# Side-chain requirements of a nanobody designed against a SnoaL-like protein

The target was a SnoaL-like domain-containing protein from Alphaproteobacteria. The site comprised an alanine-rich helical surface and the neighbouring strands and loops, which carry both charged and hydrophobic side chains.

Target sequence: MPSLKTLQAFADTVEANDHVGAIKNFYAADARTQENDGERRVGREALAAREAAVLAAVAGVKTTRLGPLLLDGDHSAICWRFEFTGKDGKVRSMEEVAWQTWRGEELIEERFFYDPAQMGR

Starting nanobody (VHH) sequence: QVQLVESGGGLVQAGGSLRLSCAASGFTESILFIAWFRRAPGKEREFVAAIIVVNGETFYTDSVKGRFTISRDHAKNTVSLQMNSLRPEDTAVYYCATELDWDGFYYWGQGTRVTVSA

Predicted structure:
């Protein structure tokens, strides 16, 4: 199970808008992610590359934690709001619950749950 | 329609080099990145390298750093993987992949086989 110190540091990194750094510093090499019930993506470096591409496509992001850090054994949950400012200046917002599974102090799985309607794809 | 076509695979002795190419066509939306993955016999597909389209930033899995180089060809929509100092562990089918406009799906080529003999 992760320490509360590690979970807090992970959450602080994400809230500082350094999502790529959060992946590089906290994910296990074989970590995987999943959006809702979509396709799993595997590999810390692939996940970091994807997040870097997401952030490079926008003018900015503002990340807000919407409640307490929840931790029970090897699992944690964090509610987030993300506000993405597009290159056109328009702001798109989404809220999600991020569900984490840890192996010791390393994050091995993160699954994101949210209403897809807020994405505006 | 979206198509990714890999080329450049083959048989090479350990210590040798190969250059893979990925040609992308049919894309009507912005490409986020172009990546190489590989699948060795009996294993799951694993990430090798990626290049981010908008800014050229590159990413590599640890086992290939310093040996493989991903780059964009100036000729547009073509990405190359230069593979040097090849090892038998690099034997795999290599796939080019991309993701469009945050839709959550990889689009895959058919793959090109690389065999590295001892």
């Amino acid at each position: 199970m992760p320490s509360l110190k590690t979970l807090q540091a992970f959450a602080d990194t994400v809230e500082a808008n350094d999502h790529v750094g959060a992946i590089k510093n906290f994910y296990a090499a074989d970590a995987r992610t999943q959006e809702n019930d979509g396709e799993r993506r595997v590999g810390r470096e692939a996940l970091a590359a994807r997040e870097a591409a997401v952030l490079a496509a926008v003018a900015g992001v503002k990340t807000t934690r919407l409640g307490p850090l929840l931790l029970d054994g090897d699992h944690s949950a964090i509610c987030w709001r993300f506000e993405f400012t597009g290159k056109d200046g328009k702001v798109r917002s989404m809220e999600e619950v991020a569900w984490q599974t840890w192996r010791g102090e390393e994050l091995i799985e993160e699954r994101f749950f949210y209403d897809p309607a807020q994405m505006g794809r | 329609q979206v198509q990714l076509v890999e080329s450049g695979g083959g048989l090479v002795q350990a210590g040798g080099s190969l250059r893979l190419s990925c040609a992308a066509s049919g894309f009507t939306e912005s490409i986020l990145f172009i990546a190489w993955f590989r699948r060795a016999p009996g294993k799951e597909r694993e990430f090798v390298a990626a290049i981010i389209v908008v800014n050229g930033e590159t990413f590599y899995t640890d086992s290939v750093k310093g040996r493989f180089t991903i780059s964009r060809d100036h000729a547009k929509n073509t990405v190359s993987l230069q593979m040097n100092s090849l090892r038998p562990e690099d034997t795999a089918v290599y796939y080019c992949a991309t993701e469009l406009d945050w839709d959550g799906f990889y689009y895959w080529g058919q793959g090109t086989r690389v065999t590295v003999s001892a």

Residues are numbered sequentially along each chain, without an antibody numbering scheme. All structures and effects on binding came from computation rather than experiment. A script chose the mutations, and each candidate was built from and compared with the current lead, initially the starting nanobody.

## 1. Phe33 to Glu

Binder Phe33, in CDR1, rested against target Arg50 and Ala53 and was mutated to Glu. The candidate ranked far worse and was discarded. It could not be placed reliably on the target, which suggested that a negative charge, even near an arginine, could not replace aromatic packing.

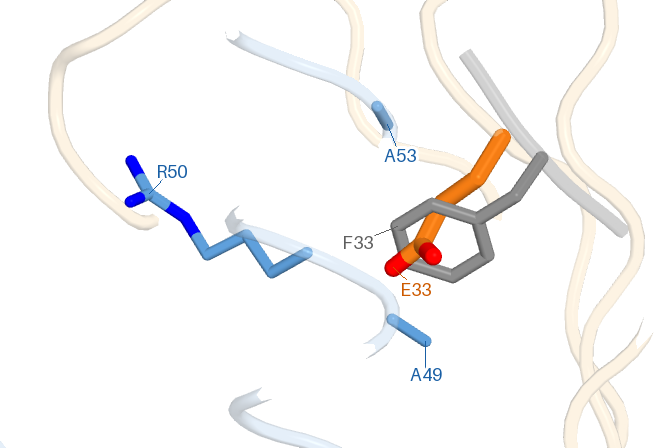
Binder Phe33 (old side chain, gray) to Glu (new, orange), with target Ala49, Arg50 and Ala53 in blue. Here and below, any dashes link polar atoms that lie close in one sampled model; a bond that most other predictions lack is treated as absent in the text.

## 2. Asp101 to Trp

In CDR3, Trp replaced Asp101, which had no consistent target contact. The mutation was predicted to be neutral and was not kept. The indole lay against target Val54, Ala57 and Val58, and binder Leu32 met target Ala53, so added hydrophobic contact was evidently not sufficient in itself.

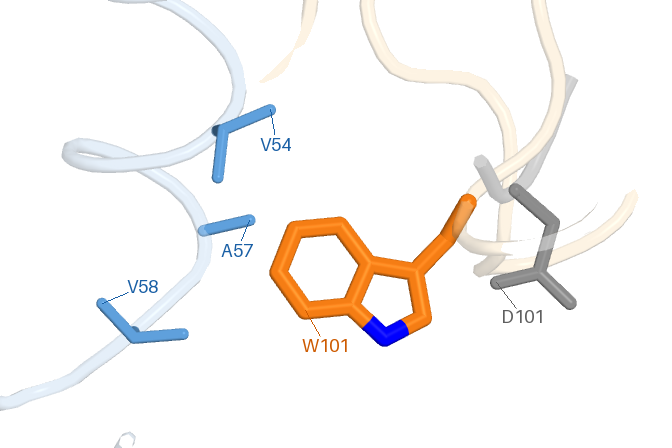
Asp101 to Trp, with target Val54, Ala57 and Val58.

## 3. Gly104 to Lys

Gly104 of CDR3, whose backbone hydrogen-bonded to target Arg41, became Lys. The modelled interface improved, making this candidate the current lead. Lys kept the backbone bond and formed a salt bridge with target Glu35, while binder Leu32 reached target Ala53. Its added packing and charge pairing probably outweighed any repulsion from nearby target Arg50.

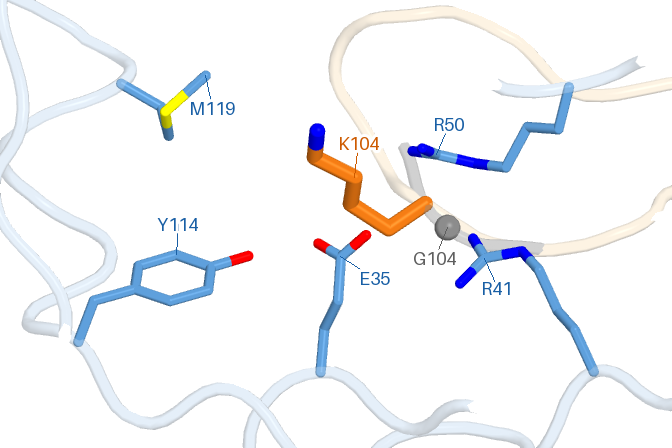
Gly104 to Lys, with target Glu35, Arg41 and Arg50.

## 4. Glu99 to Pro

Glu99 of CDR3 formed salt bridges with target Arg41 and Arg50 and also lay against the latter. Mutation to Pro had a strongly negative predicted effect and was rejected. Proline only grazed Arg50, and binder Lys104 no longer sat near that arginine. Losing the charge pairing was the likely cause, although proline may also have constrained the loop.

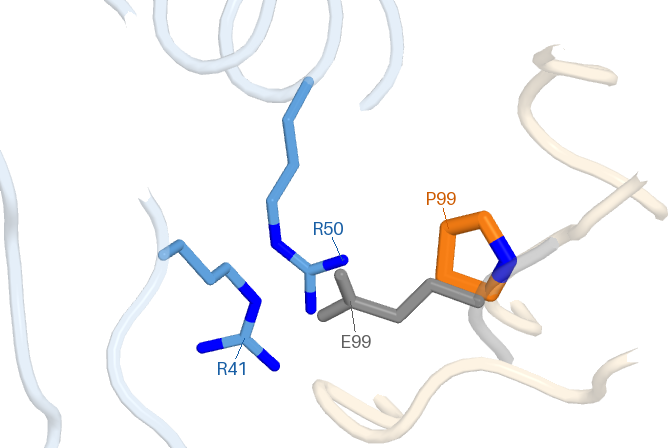
Glu99 to Pro, with target Arg41 and Arg50.

## 5. Glu99 to Arg

The same glutamate, paired with target Arg41 and Arg50, was next mutated to Arg. This candidate ranked far worse than the current lead. No dependable binding arrangement emerged, plausibly because a positive side chain now faced a positive patch.

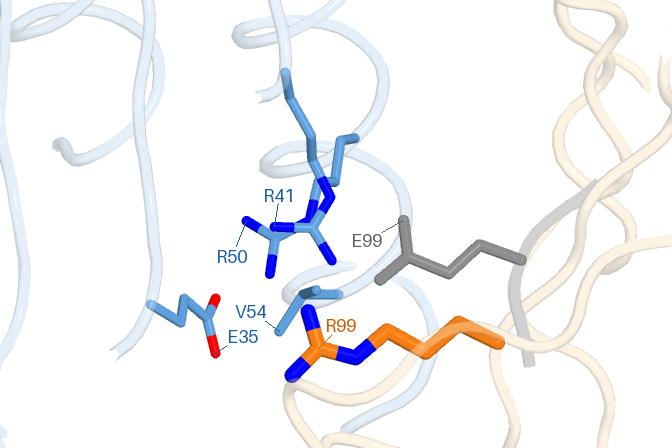
Glu99 to Arg, with target Glu35, Arg41, Arg50 and Val54.

## 6. Glu99 to Asp

Mutating Glu99 to Asp shortened the partner of target Arg41 and Arg50 by one methylene group. The modelled interface deteriorated, and Glu was retained. Asp still paired with the arginines, but binder Lys104 lost its salt bridge to target Glu35. The shorter reach may have required the loop to adjust.

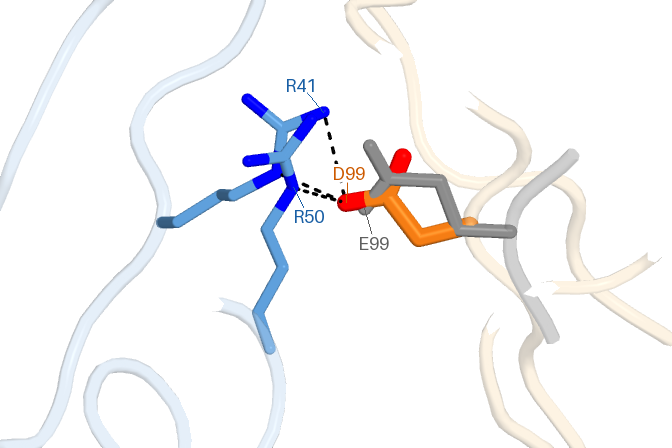
Glu99 to Asp, with target Arg41 and Arg50.

## 7. Phe59 to Arg

Phe59 of CDR2, which covered target Ala48, Ala49 and Ala52, was mutated to Arg. The predicted effect was positive, and the mutation was carried forward. Arg touched only Ala49, but binder Phe37 met target Ala46, binder Thr61 hydrogen-bonded to target Glu45, and binder Asp101 formed a salt bridge with target Arg92. The Leu32 contact and the Lys104 salt bridge gained in candidate 3 disappeared. These scattered changes suggested that the benefit came from a resettling of the nanobody.

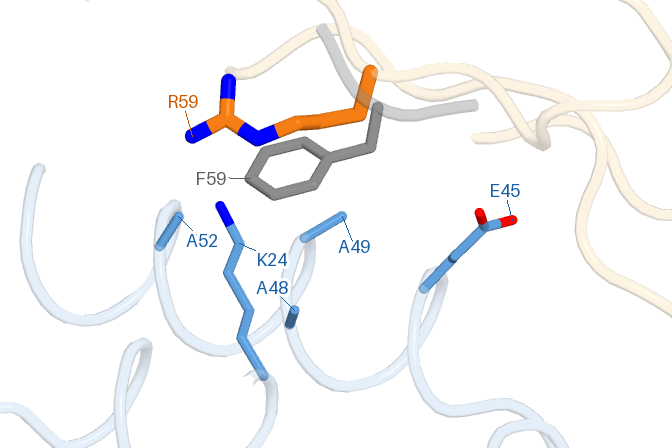
Phe59 to Arg, with target Glu45, Ala48, Ala49 and Ala52.

## 8. Lys104 to Thr

Binder Lys104 now lay along target Glu35, Met94 and Met119. Its mutation to Thr was predicted to be strongly deleterious and was not kept. Thr preserved the Glu35 contact and the backbone bond to target Arg41 but missed the methionines. CDR3 gained contacts with target Glu39, while the bonds to target Glu45 and Arg92 were lost. A short, branched side chain probably could not span this space.

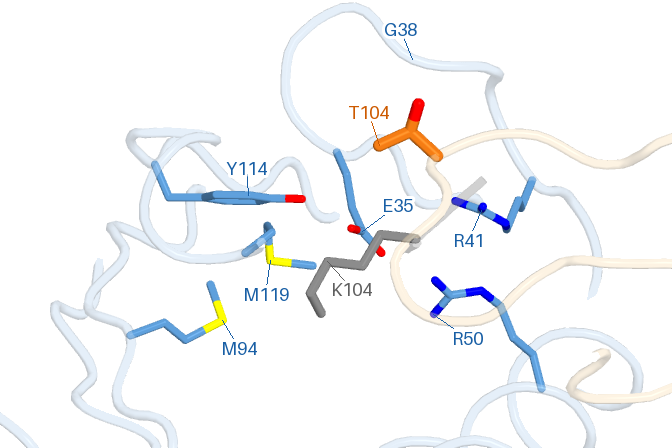
Lys104 to Thr, with target Glu35, Arg41, Met94 and Met119.

## 9. Glu99 to Asp

Binder Glu99, still bridging target Arg41 and Arg50, was mutated to Asp in the presence of binder Arg59. The candidate ranked far worse and was dropped. The salt bridges survived and new contacts appeared, including one between binder Lys104 and target Asp37. However, binder Phe33 lost target Ala53 and binder Thr61 lost target Glu45, suggesting that the shorter acid reached its partners at a cost elsewhere.

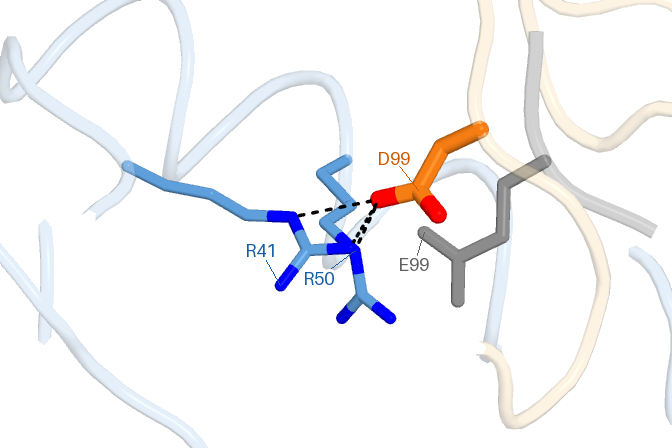
Glu99 to Asp, with target Arg41 and Arg50.

## 10. Ile52 to Val

In CDR2, Ile52 sat against target Ala52 and Ala53 and was trimmed to Val. The predicted effect was sharply negative, so Ile stayed. The nanobody's position on the target became uncertain. The small alanines may require the full reach of Ile, although the contacts did not explain so large an effect.

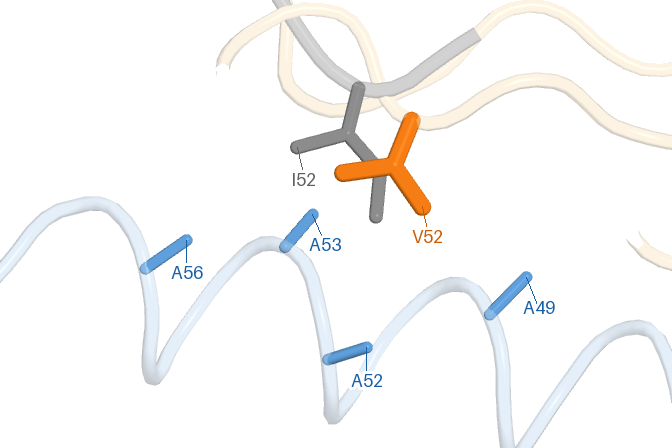
Ile52 to Val, with target Ala49, Ala52, Ala53 and Ala56.

## 11. Trp102 to Gly

Trp102 of CDR3, initially beside target Ala53 and Val54, by now contacted target Phe84, Arg92 and Met119 and hydrogen-bonded to the Met119 backbone. With Gly in its place, the candidate ranked worse and was set aside. Gly made no lasting contact, and the binder's bonds to target Glu45 and Arg92 also vanished. The indole had probably anchored the loop.

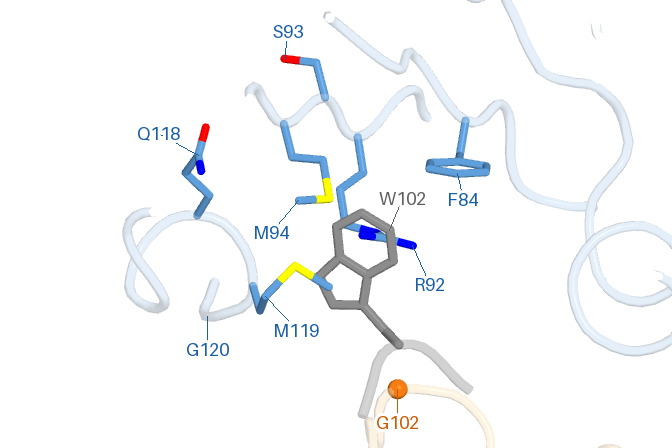
Trp102 to Gly, with target Phe84, Arg92 and Met119.

## 12. Asp101 to Tyr

Binder Asp101, now in a salt bridge with target Arg92, was mutated to Tyr. This was predicted to be beneficial and entered the current lead. Tyr lay against target Val58 and Arg92, and binder Leu32 regained target Ala53. A ring with a polar tip may suit this partly charged surface. Trp had been neutral here, but in an earlier background, so the aromatics were not directly compared.

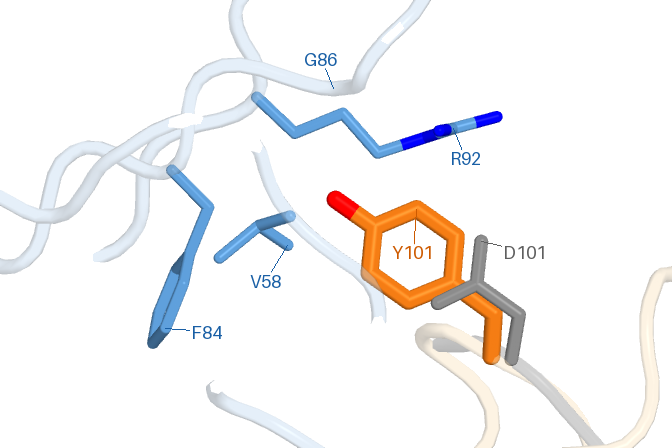
Asp101 to Tyr, with target Val58, Phe84 and Arg92.

## 13. Glu99 to Asp

With Tyr101 in the binder, Glu99 remained paired with target Arg41 and Arg50 and was again mutated to Asp. The modelled interface deteriorated severely, leaving the current lead unchanged. This time no trustworthy complex was obtained, consistent with a need for length as well as negative charge.

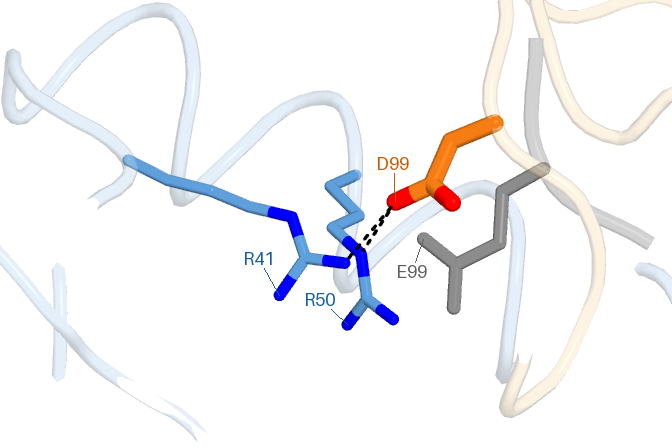
Glu99 to Asp, with target Arg41 and Arg50.

## 14. Phe33 to Gln

Gln replaced binder Phe33, which still rested on target Arg50 and Ala53. The mutation was predicted to be highly deleterious and was rejected. The binding orientation was left unresolved. Because uncharged Gln fared poorly, as Glu had, loss of the hydrophobic ring was the likelier shared cause.

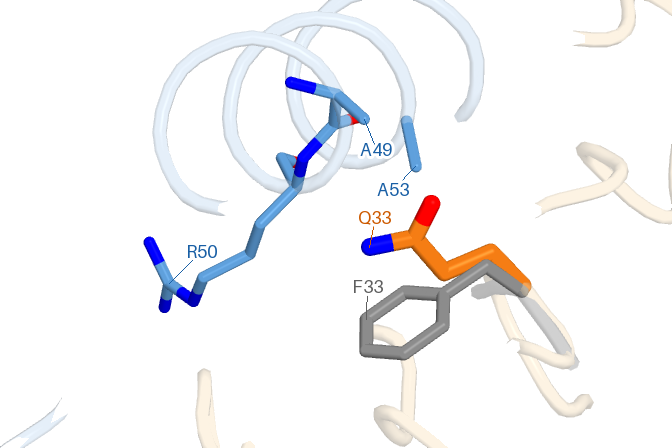
Phe33 to Gln, overlaid on the earlier design's pose, with target Ala49, Arg50 and Ala53.

## 15. Val54 to Ala

Binder Val54, in CDR2, touched target Ala56 and was reduced to Ala. The candidate ranked better and became the current lead. Ala kept that contact, and binder Tyr106 gained one with target Arg50. Less bulk may have allowed closer seating on the helix, although the local contacts did not show why.

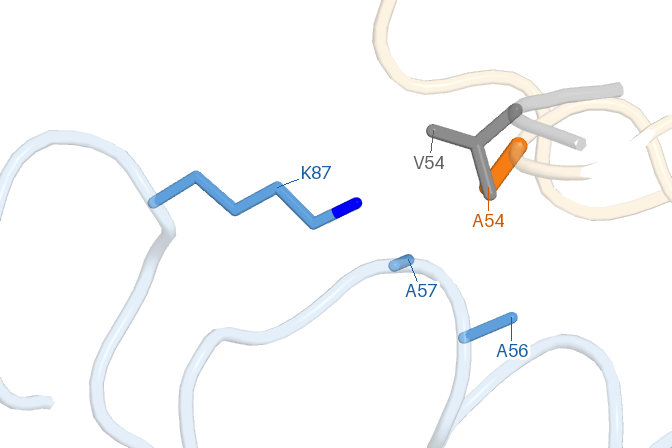
Val54 to Ala, with target Ala56, Ala57 and Lys87.

## 16. Trp102 to Phe

Binder Trp102 now nestled among target Phe84, Arg92, Ser93, Met94 and Met119, retaining its hydrogen bond. Mutation to Phe had a negative predicted effect and was not adopted. Phe touched only Arg92, and binder Tyr101, Lys104 and Tyr106 all lost some packing. Aromatic character alone appeared insufficient without the size and NH donor of the indole.

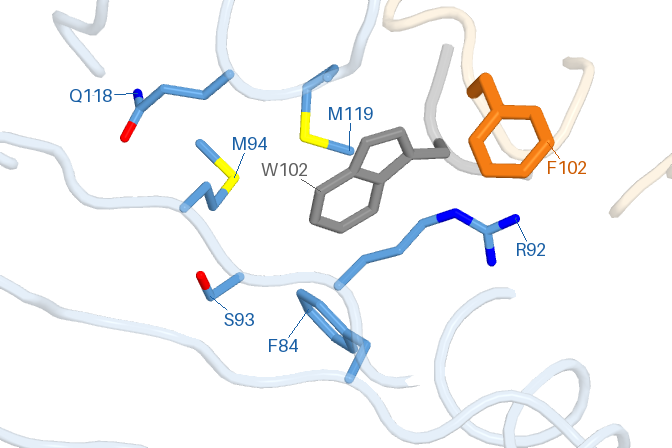
Trp102 to Phe, with target Phe84, Arg92, Ser93, Met94 and Met119.

## 17. Lys104 to Ile

Binder Lys104, against target Glu35, Met94 and Met119, was mutated to Ile. The candidate ranked far worse, and Lys remained. Ile kept the Glu35 contact and the backbone bond to target Arg41 but lost the methionines, while binder Tyr101 and Trp102 shed some packing. As with Thr, the branched side chain probably lacked reach, though the missing charge may also have mattered.

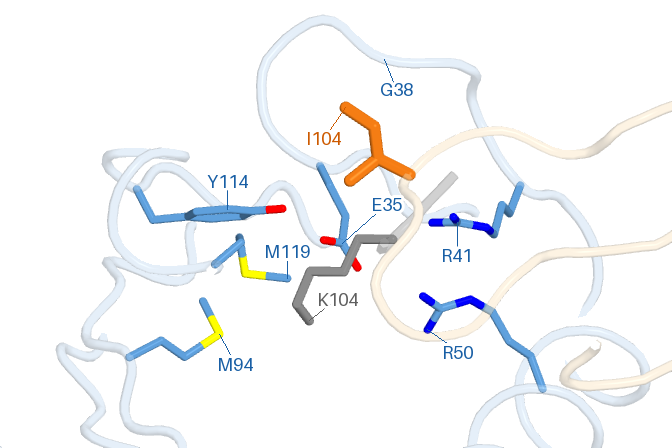
Lys104 to Ile, with target Glu35, Arg41, Met94 and Met119.

## The resulting design

Candidate 15 was the best overall, combining Gly104 to Lys, Phe59 to Arg, Asp101 to Tyr and Val54 to Ala. It ranked far better than the starting nanobody, and its interface was predicted with confidence.

Final sequence: QVQLVESGGGLVQAGGSLRLSCAASGFTESILFIAWFRRAPGKEREFVAAIIVANGETRYTDSVKGRFTISRDHAKNTVSLQMNSLRPEDTAVYYCATELYWDKFYYWGQGTRVTVSA

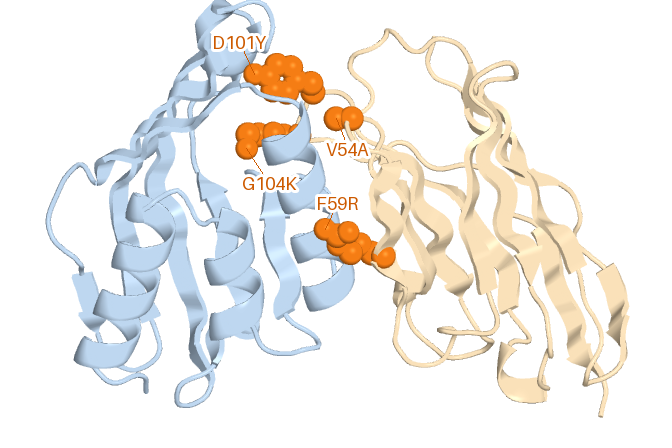
The final complex, with the target pale blue, the binder pale orange and the mutated side chains as orange spheres.

## What the predictions favoured

Against the target's alanine-rich helix, the predictions favoured closely fitted hydrophobic residues on the binder: an aromatic ring at position 33, Ile rather than Val at 52, and a small Ala at 54. Arg was preferred to Phe at 59, apparently through contacts elsewhere.

In CDR3, they favoured Glu at 99 to pair with target Arg41 and Arg50, and Tyr at 101 beside target Val58 and Arg92. Trp at 102 was preferred for packing against the strands and bonding to the target Met119 backbone, and the long, positive Lys at 104 for reaching target Glu35, Met94 and Met119. The predictions argued against polar replacements at 33, a shorter acid or loss of the negative charge at 99, smaller residues at 102, and short, branched ones at 104. Even conservative exchanges were disfavoured at binder positions 52, 99 and 102.